# Tuning a minibinder against an ASCH domain-containing protein

Our target is an ASCH domain-containing protein from Eubacteriales.

Target sequence: MRTMLLSFKPKWYNLIKDGSKIFEYRRTFPDEEIMAYMYVSSPMKQIVGKIRLGRKIDINTWKEKYKDDGEVSERIDEYLEKHTYAMPILSFQMTKEINLETLRKFDSKFVCPQMYYYLENYPKLFEFIETNASEIGKLKVNSFDKISKEDICRQEY

Starting minibinder: GLEDYSRAELERGMEALQRVYEYYVQNPEEREQPPVREFMRQLEQAEDEDDMLEVFADFAQQFPEYLSFLTNPDDLEAIALLQ

This is the structural model for those sequences.
């Protein structure tokens, strides 16, 4: 399992942290389970935790599953305008924050990921993050045994 | 607009963008050039992947010389499709 530094907007981080958001949506994503350090973009500009993402699900497969539900089908169509894949958010672990100032003291040329870096390709950065992102609190695990239709391409939180 | 592209074309465009972005991450001296600096700033401001692709398409159209390091045929095809 490879490890990412993965960028998120602050809105999505808050929803992942409180457990209300259980799917991550992207236009593109690797077809593999991923461990990711979550970099929350401006205005936060910091690493805040670790997220485990399950293998991507093509949103189009949900169209067949929910074809008889007009509301869910409409949300799926709307999501497909901007996204192709959903990744189950298997777990979230808060860690000690590593802000952009700290990252740039470590490497003055550091740039936040536009989407993600594979940290195996940046071994000094990877070691720095692993050493400094001490786990805080309890691991939050999400269940996918019974998925509510409200969680499919959810628009309202 | 982007609505004229297939899903596969959009995915290839995002993959090419990722490689271009990582090139400039790994070459900080080249990031100081004003078109590249503005490109990376616009990417940071993008709301979603479609916005990122629009920024990339505009950059590729206006400043193709800043993509001369790309040699992979899949990336070159993806950029041509965004034109």
């Amino acid at each position: 399992m490879r490890t990412m530094l993965l960028s998120f907007k602050p809105k999505w981080y808050n929803l992942i942290k409180d457990g209300s958001k259980i799917f991550e949506y992207r236009r593109t994503f690797p077809d593999e389970e991923i461990m990711a350090y979550m970099y929350v973009s401006s205005p936060m500009k910091q690493i805040v935790g670790k997220i485990r993402l399950g293998r991507k699900i093509d949103i189009n497969t949900w169209k067949e599953k929910y074809k008889d539900d007009g509301e869910v089908s409409e949300r799926i169509d709307e999501y497909l305008e901007k996204h192709t894949y959903a990744m189950p958010i298997l777990s979230f672990q808060m860690t000690k924050e590593i802000n952009l100032e700290t990252l740039r003291k470590f490497d003055s040329k550091f740039v936040c990921p536009q989407m993600y870096y594979y940290l195996e390709n940046y071994p000094k950065l990877f070691e720095f993050i692993e050493t400094n992102a001490s786990e805080i609190g309890k691991l939050k695990v999400n269940s996918f045994d019974k998925i509510s239709k409200e969680d499919i391409c959810r628009q309202e939180y | 607009g982007l609505e004229d592209y297939s899903r596969a074309e959009l995915e290839r465009g995002m993959e090419a963008l990722q490689r271009v972005y990582e090139y400039y991450v790994q070459n900080p001296e080249e990031r100081e050039q004003p078109p590249v600096r503005e490109f990376m700033r616009q990417l940071e401001q993008a709301e979603d992947e479609d916005d990122m692709l629009e920024v990339f398409a505009d950059f590729a159209q206006q400043f193709p010389e800043y993509l001369s390091f790309l040699t992979n045929p899949d990336d070159l095809e993806a950029i041509a499709l965004l034109q």

Every structure and outcome we discuss is a computed prediction, not a laboratory measurement.

## 1. D48A

We begin with D48A, and it is predicted to be deleterious. Our comparison is always the template, the best design so far, which changes only when a candidate beats it.

The binder's Asp48 sits in a loop and forms a salt bridge with the target's Lys82. Alanine has neither the charge nor the reach for that, and the candidate cannot be placed reliably on the target. We infer that this charge pair helps anchor the loop.

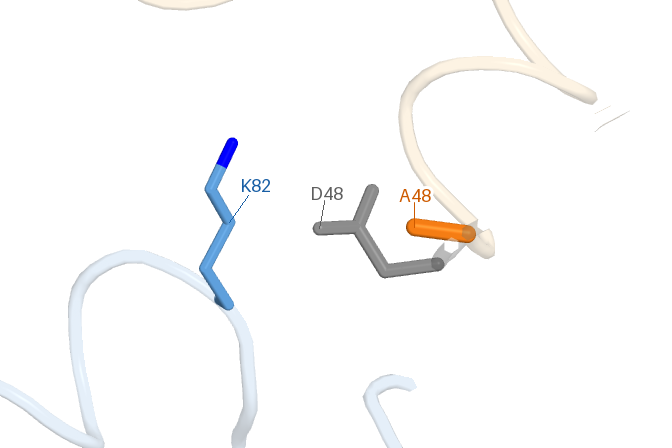
D48A beside the target's Lys82, with the old side chain gray, the new one orange and target residues blue. In every panel, a dashed line is a polar contact in that particular model; the text counts only contacts that most of the models share.

## 2. A46P, E47L, M52P

Together, A46P, E47L and M52P are expected to hurt badly. In the binder's loop, the Ala46 backbone hydrogen-bonds to the target's Lys9, which Glu47 only grazes. The binder's Met52, in helix 4, rests against the target's Gln114.

No dependable binding mode emerges. Proline restricts the backbone and cannot donate a helical hydrogen bond, so distortion is plausible, but we cannot single out one mutation.

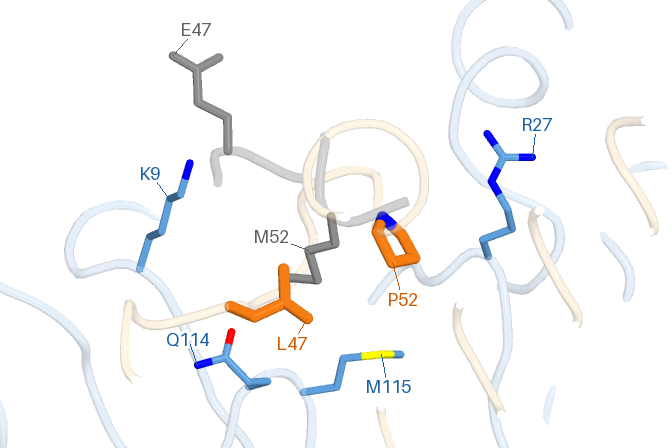
M52P and E47L with the target's Lys9, Arg27, Gln114 and Met115.

## 3. E47D, D48M, E49K

With E47D, D48M and E49K, predicted affinity is lower. Binder position 47 remains marginal, while Met48 gives up the salt bridge to the target's Lys82. The binder's Glu49, in helix 4, lies against the target's Arg27 and hydrogen-bonds to its backbone; lysine does neither.

Notice the charges. We remove acids and add a base beside a positive patch of the target, which probably outweighs the few contacts gained along binder helix 1.

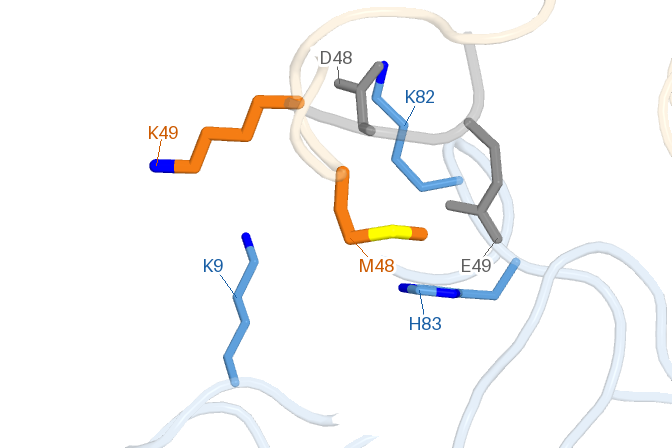
E49K and D48M near the target's Lys9, Lys82 and His83, with the old binder laid onto the new pose.

## 4. E22D

Now to helix 1, where E22D is predicted to be deleterious. The binder's Glu22 hydrogen-bonds to the target's Tyr122. Aspartate keeps the charge but is one carbon shorter, and merely brushes the target's Tyr117. The binder's Gln26 loses its own bond to Tyr122 as well. Charge alone seems insufficient here without reach.

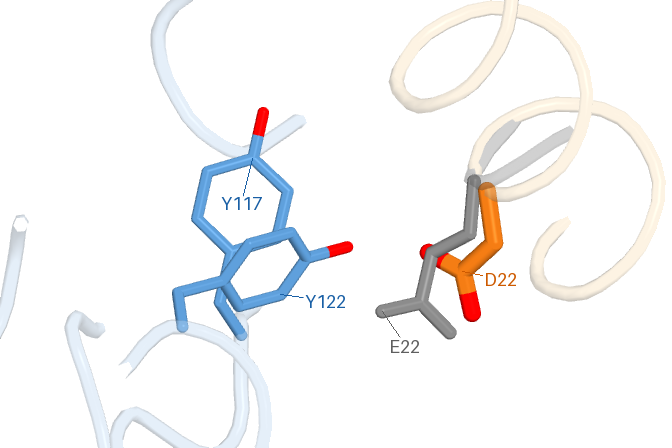
E22D with the target's Tyr117 and Tyr122.

## 5. E22V

At the same position, E22V is also expected to hurt. Valine trades the hydrogen bond for nonpolar contact with the target's Val111, Tyr117 and Tyr122. But the pose shifts, and although some contacts appear, the binder's Leu10 and Met14 come away from the target's Arg27 and Thr28. Better local packing apparently fails to repay what is lost.

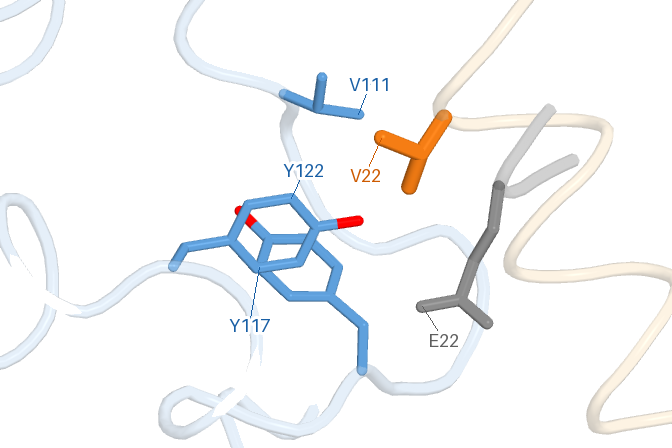
E22V among the target's Val111, Tyr117 and Tyr122.

## 6. L10V, E22R, L43V

Predicted affinity is far lower for L10V, E22R and L43V combined. In the template, Leu10 in helix 1 leans on the target's Arg27, and Leu43 in helix 3 just reaches the target's Gln114. Both are shortened, while the binder's Glu22, partner to the target's Tyr122, has its charge reversed.

The resulting placement is too uncertain to read contacts from. Losing Glu22 again may contribute, as may valine's poor fit in helices.

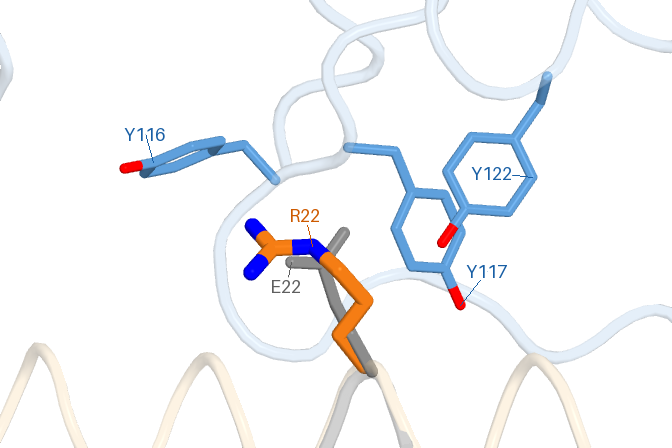
E22R near the target's Tyr116, Tyr117 and Tyr122, with the candidate laid onto the template's pose.

## 7. D58A

Next comes D58A, which is predicted to be beneficial and becomes our template. Binder position 58, in helix 4, has no lasting contact with the target before or after.

Helix 1 does adjust. The binder's Glu15, Leu17 and Gln18 gain packing with the target's Thr28, Met115 and Tyr116, respectively, while the binder's Met14 and Tyr21 lose some. Alanine favors helices and may steady the fold, but the contacts offer no direct explanation.

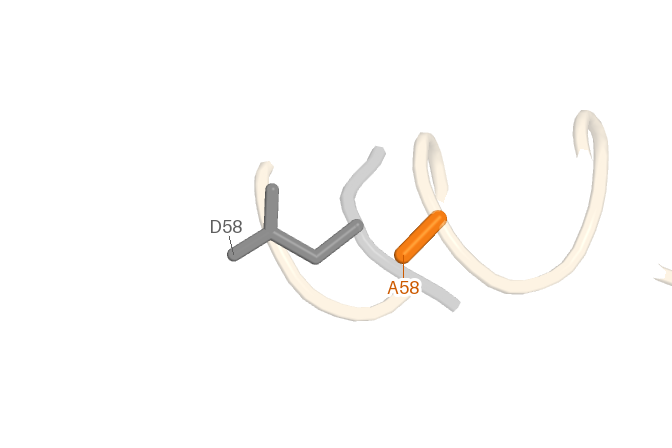
D58A, with no target residue close enough to be drawn.

## 8. M14W, Q18W

The pair M14W and Q18W is predicted to be strongly deleterious. On binder helix 1, Trp14 meets the target's Arg27 and Thr28, just as methionine does. Trp18 keeps glutamine's contact with the target's Met115 and Tyr116 and adds Tyr117, but drops the hydrogen bond to the Tyr116 backbone.

Meanwhile, the binder's Leu10 and Glu11 lose packing with the target's Arg27 and Thr28. Two large rings a turn apart may keep the helix from seating properly.

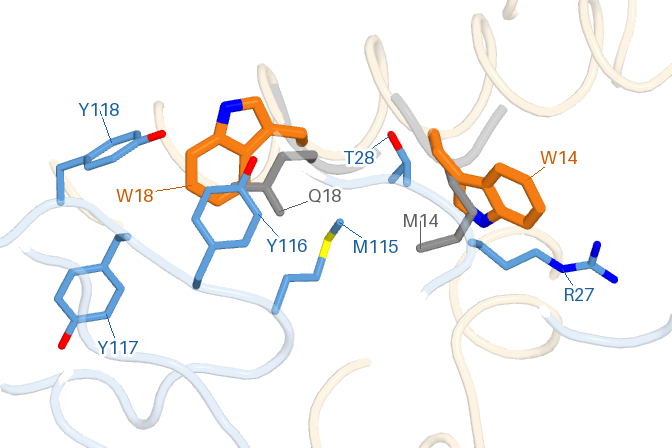
Q18W and M14W with the target's Arg27, Thr28 and Met115 through Tyr118.

## 9. Y21L, Q26A

Y21L with Q26A is expected to help, and we carry both forward. In binder helix 1, Tyr21 hydrogen-bonds to the backbone of the target's Cys112 and Gln114 and touches Met115. Leucine gives up those bonds and nestles against Gln114 and Met115. At binder position 26, packing against the target's Tyr122 gives way to a hydrogen bond from the alanine backbone.

The binder's Leu43 and Glu44 also engage the target's Gln114. Perhaps smaller side chains allow a closer fit, though we cannot divide the credit.

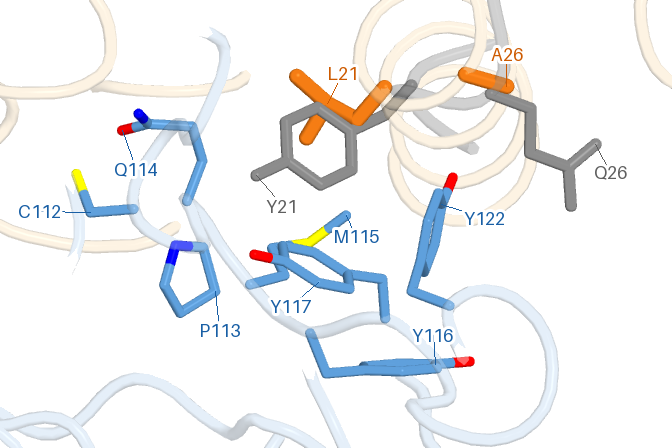
Y21L and Q26A with the target's Cys112 through Tyr117, and Tyr122.

## 10. L43W, A46H

For L43W plus A46H, predicted affinity is much lower. On binder helix 3, tryptophan contacts the target's Gln114, as leucine already does. In the loop, His46 loses alanine's backbone hydrogen bond to the target's Lys9, although the binder's Glu47 picks one up.

The binder's Glu44 exchanges its backbone bond to the target's Gln114 for a salt bridge with Arg104. These swaps do not clearly explain so large a drop.

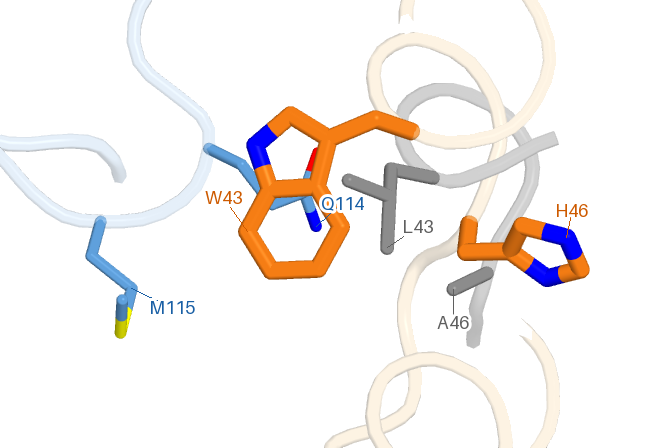
L43W and A46H beside the target's Gln114 and Met115.

## 11. L81S

L81S, out in helix 5, is expected to hurt. Neither leucine nor serine at this binder position makes sustained contact with the target, so the interface gives us no answer. A small polar residue might weaken the binder's own helix or its internal packing.

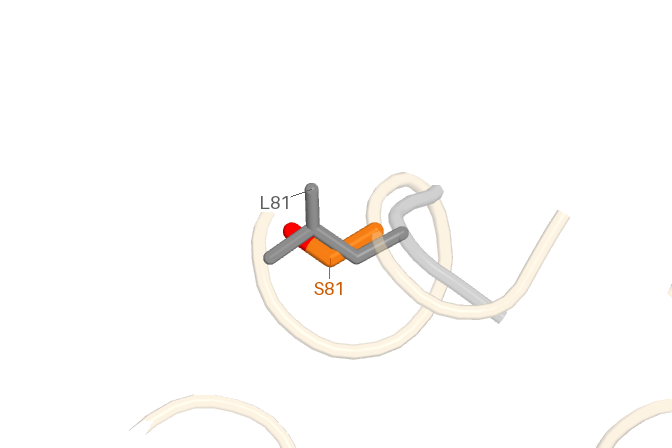
L81S, with no target residue near enough to show.

## 12. L10T, L43P, A46W

This candidate combines L10T, L43P and A46W, and is predicted to be deleterious. The binder's Thr10 and Pro43 preserve contact with the target's Arg27 and Gln114, respectively. Its Trp46 hydrogen-bonds to Gln114, while Glu47 again takes over the backbone bond to the target's Lys9.

As in candidate 10, the binder's Glu44 loses its backbone bond to Gln114. Much else survives, so the cost may lie in putting threonine and proline into helices.

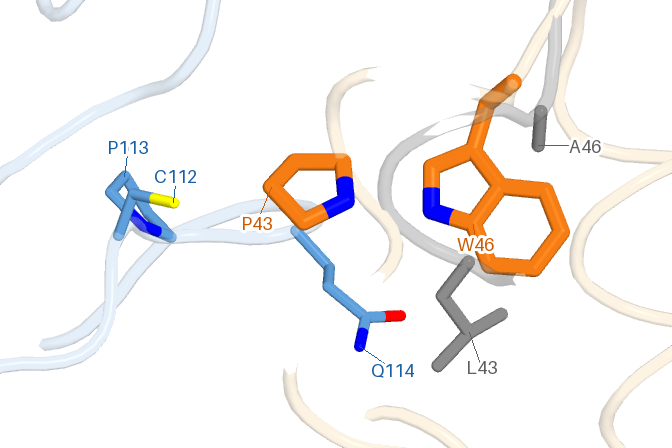
A46W and L43P with the target's Cys112, Pro113 and Gln114.

## 13. E49I

On its own, E49I is expected to hurt severely. The binder's Glu49 lies against the target's Arg26 and Arg27 and hydrogen-bonds to the Arg27 backbone. Isoleucine brings no charge and no side-chain hydrogen bonding, and we lose any trustworthy picture of the complex. Taken with the lysine in candidate 3, this suggests that the site calls for an acid.

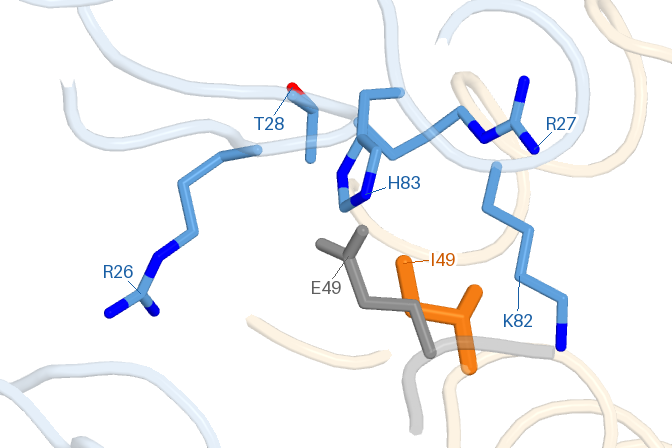
E49I near the target's Arg26, Arg27, Thr28, Lys82 and His83.

## 14. L21V

L21V removes just one carbon, yet predicted affinity is far lower. The binder's Leu21 fits against the target's Gln114 and Met115, whereas valine scarcely reaches Gln114. The effect spreads: the binder's Val25 leaves the target's Val111, and its Met52 leaves Gln114. Leucine's length and shape seem to support the surrounding packing.

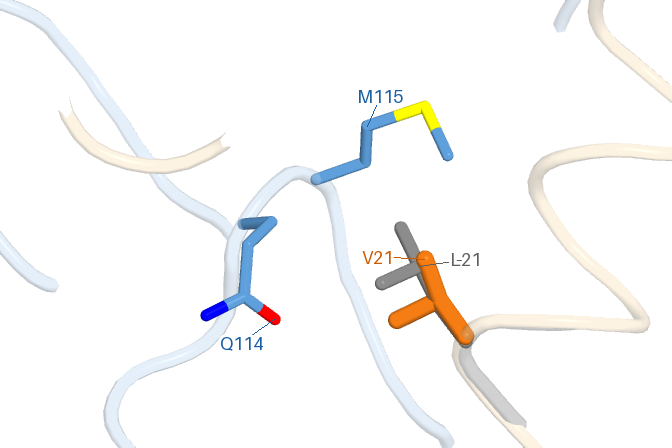
L21V facing the target's Gln114 and Met115.

## 15. L21M, V25A, E44G

The trio L21M, V25A and E44G is predicted to be highly deleterious. The binder's Met21 keeps the target's Gln114 but misses Met115. A turn along, the binder's Val25 touches the target's Val111, Tyr117 and Tyr122, and alanine retains only Tyr117. In binder helix 3, Gly44 loses the backbone bond to Gln114.

Contact thins at every mutated position, so the damage may well be shared.

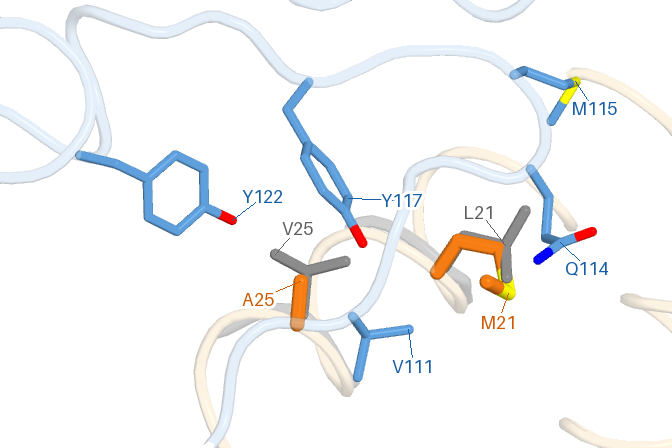
V25A and L21M with the target's Val111, Gln114, Met115, Tyr117 and Tyr122.

## 16. Q18Y, V20A, D50N

With Q18Y, V20A and D50N, predicted affinity is higher, so all three enter the template. The binder's Tyr18 lies against the target's Met115 and Tyr116, without glutamine's backbone hydrogen bond. Binder position 20 stays clear of the target.

In helix 4, the binder's Asp50 has salt bridges to the target's Arg27 and Lys82; asparagine instead hydrogen-bonds to the backbone of the target's Glu81. The binder's Glu11 also moves from the target's Thr84 to Tyr85. We cannot isolate the helpful mutation, but evidently some salt bridges are expendable.

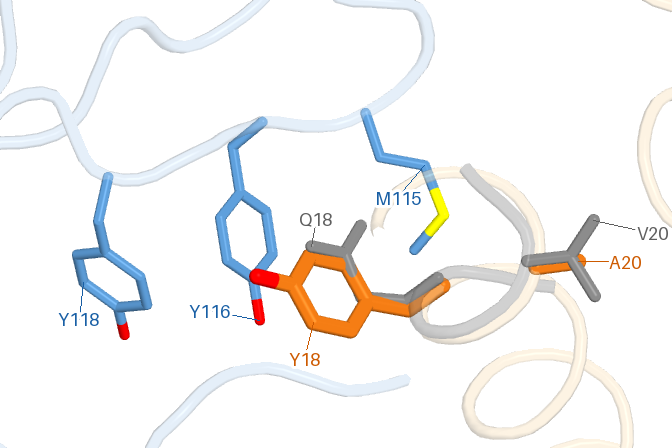
Q18Y and V20A with the target's Met115, Tyr116 and Tyr118.

## 17. E15Y, R31A

E15Y alongside R31A is expected to hurt greatly. The binder's Glu15, in helix 1, hydrogen-bonds to the target's Thr28. Its Arg31, in helix 2, bonds to the backbone of the target's Lys109 and lies against Val111.

The candidate finds no convincing position on the target. Alanine cannot span arginine's distance, and tyrosine is a bulky substitute for glutamate, so either could be responsible.

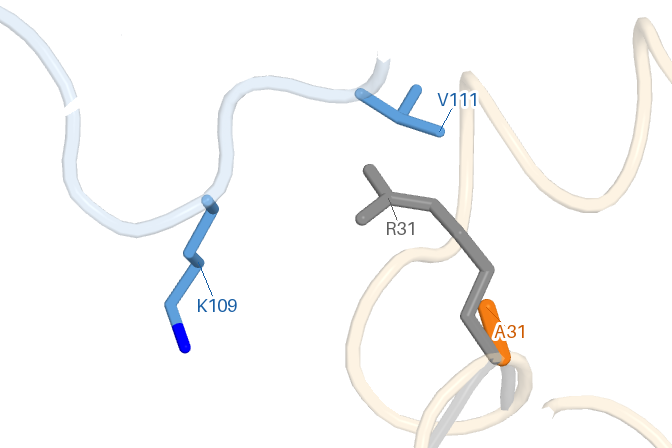
R31A near the target's Lys109 and Val111, with the candidate laid onto the template's pose.

## 18. L21V, A26S

L21V, now paired with A26S, is predicted to be strongly deleterious. The binder's Ser26 maintains a hydrogen bond to the target's Tyr122, but its Val21 touches Gln114 without reaching Met115. Once more, the binder's Val25 and Met52 lose the target's Val111 and Gln114. That echoes candidate 14, making valine the likely cause.

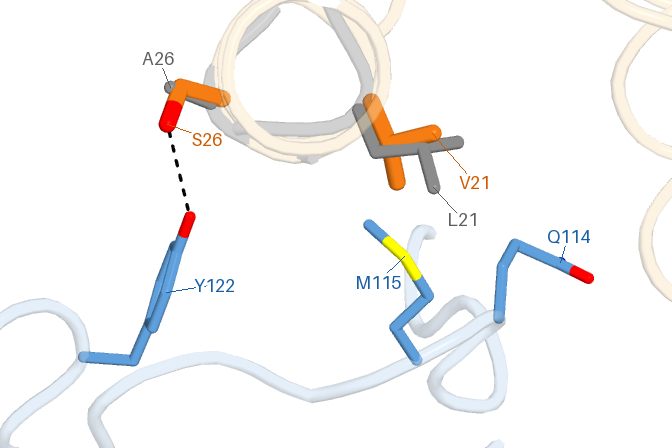
L21V and A26S with the target's Gln114, Met115 and Tyr122.

## What this target wants from a binder

Our best design is candidate 16, carrying Q18Y, V20A, Y21L, Q26A, D50N and D58A. Its interface is modelled with confidence, and it is predicted to be far better than the start.

Final sequence: GLEDYSRAELERGMEALYRALEYYVANPEEREQPPVREFMRQLEQAEDENDMLEVFAAFAQQFPEYLSFLTNPDDLEAIALLQ

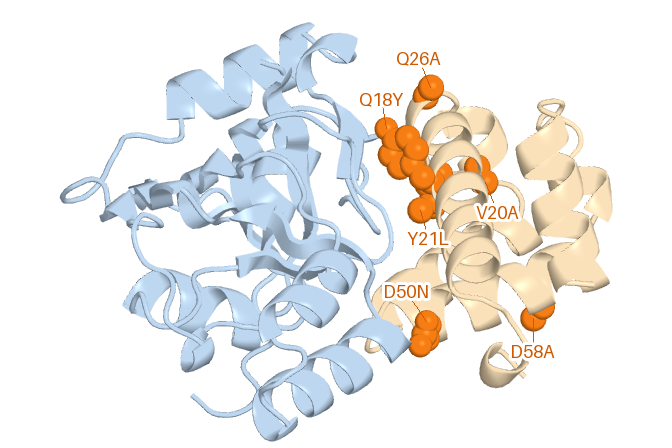
The whole final complex, with the target pale blue, the binder pale orange and side chains that differ from the start as orange spheres.

The predictions favor a closely fitted helix 1. Binder Met14, Leu17, Tyr18 and Leu21 gather around the target's Met115, and Val25 covers the target's Val111, Tyr117 and Tyr122. Leucine at 21 has the clearest support. Nearby, binder Leu43 and Met52 meet the target's Gln114, while Leu10 rests on its Arg27.

They also favor well-placed polar side chains: binder Asp48 for the target's Lys82, Glu49 for its Arg26 and Arg27, and glutamate over aspartate or valine at binder position 22. Neutral asparagine is accommodated at 50. The binder's Glu11 hydrogen-bonds to the target's Tyr85, and its Glu15 and Arg31 look worth keeping, although they are only tested together. Away from the interface, alanine at 58 and leucine at 81 are preferred.

Finally, the predictions argue against removing the acids at binder positions 48 and 49 or shortening Leu21 to valine. With less certainty, because these come in combinations, they discourage paired tryptophans on helix 1 and prolines in the contacting helices.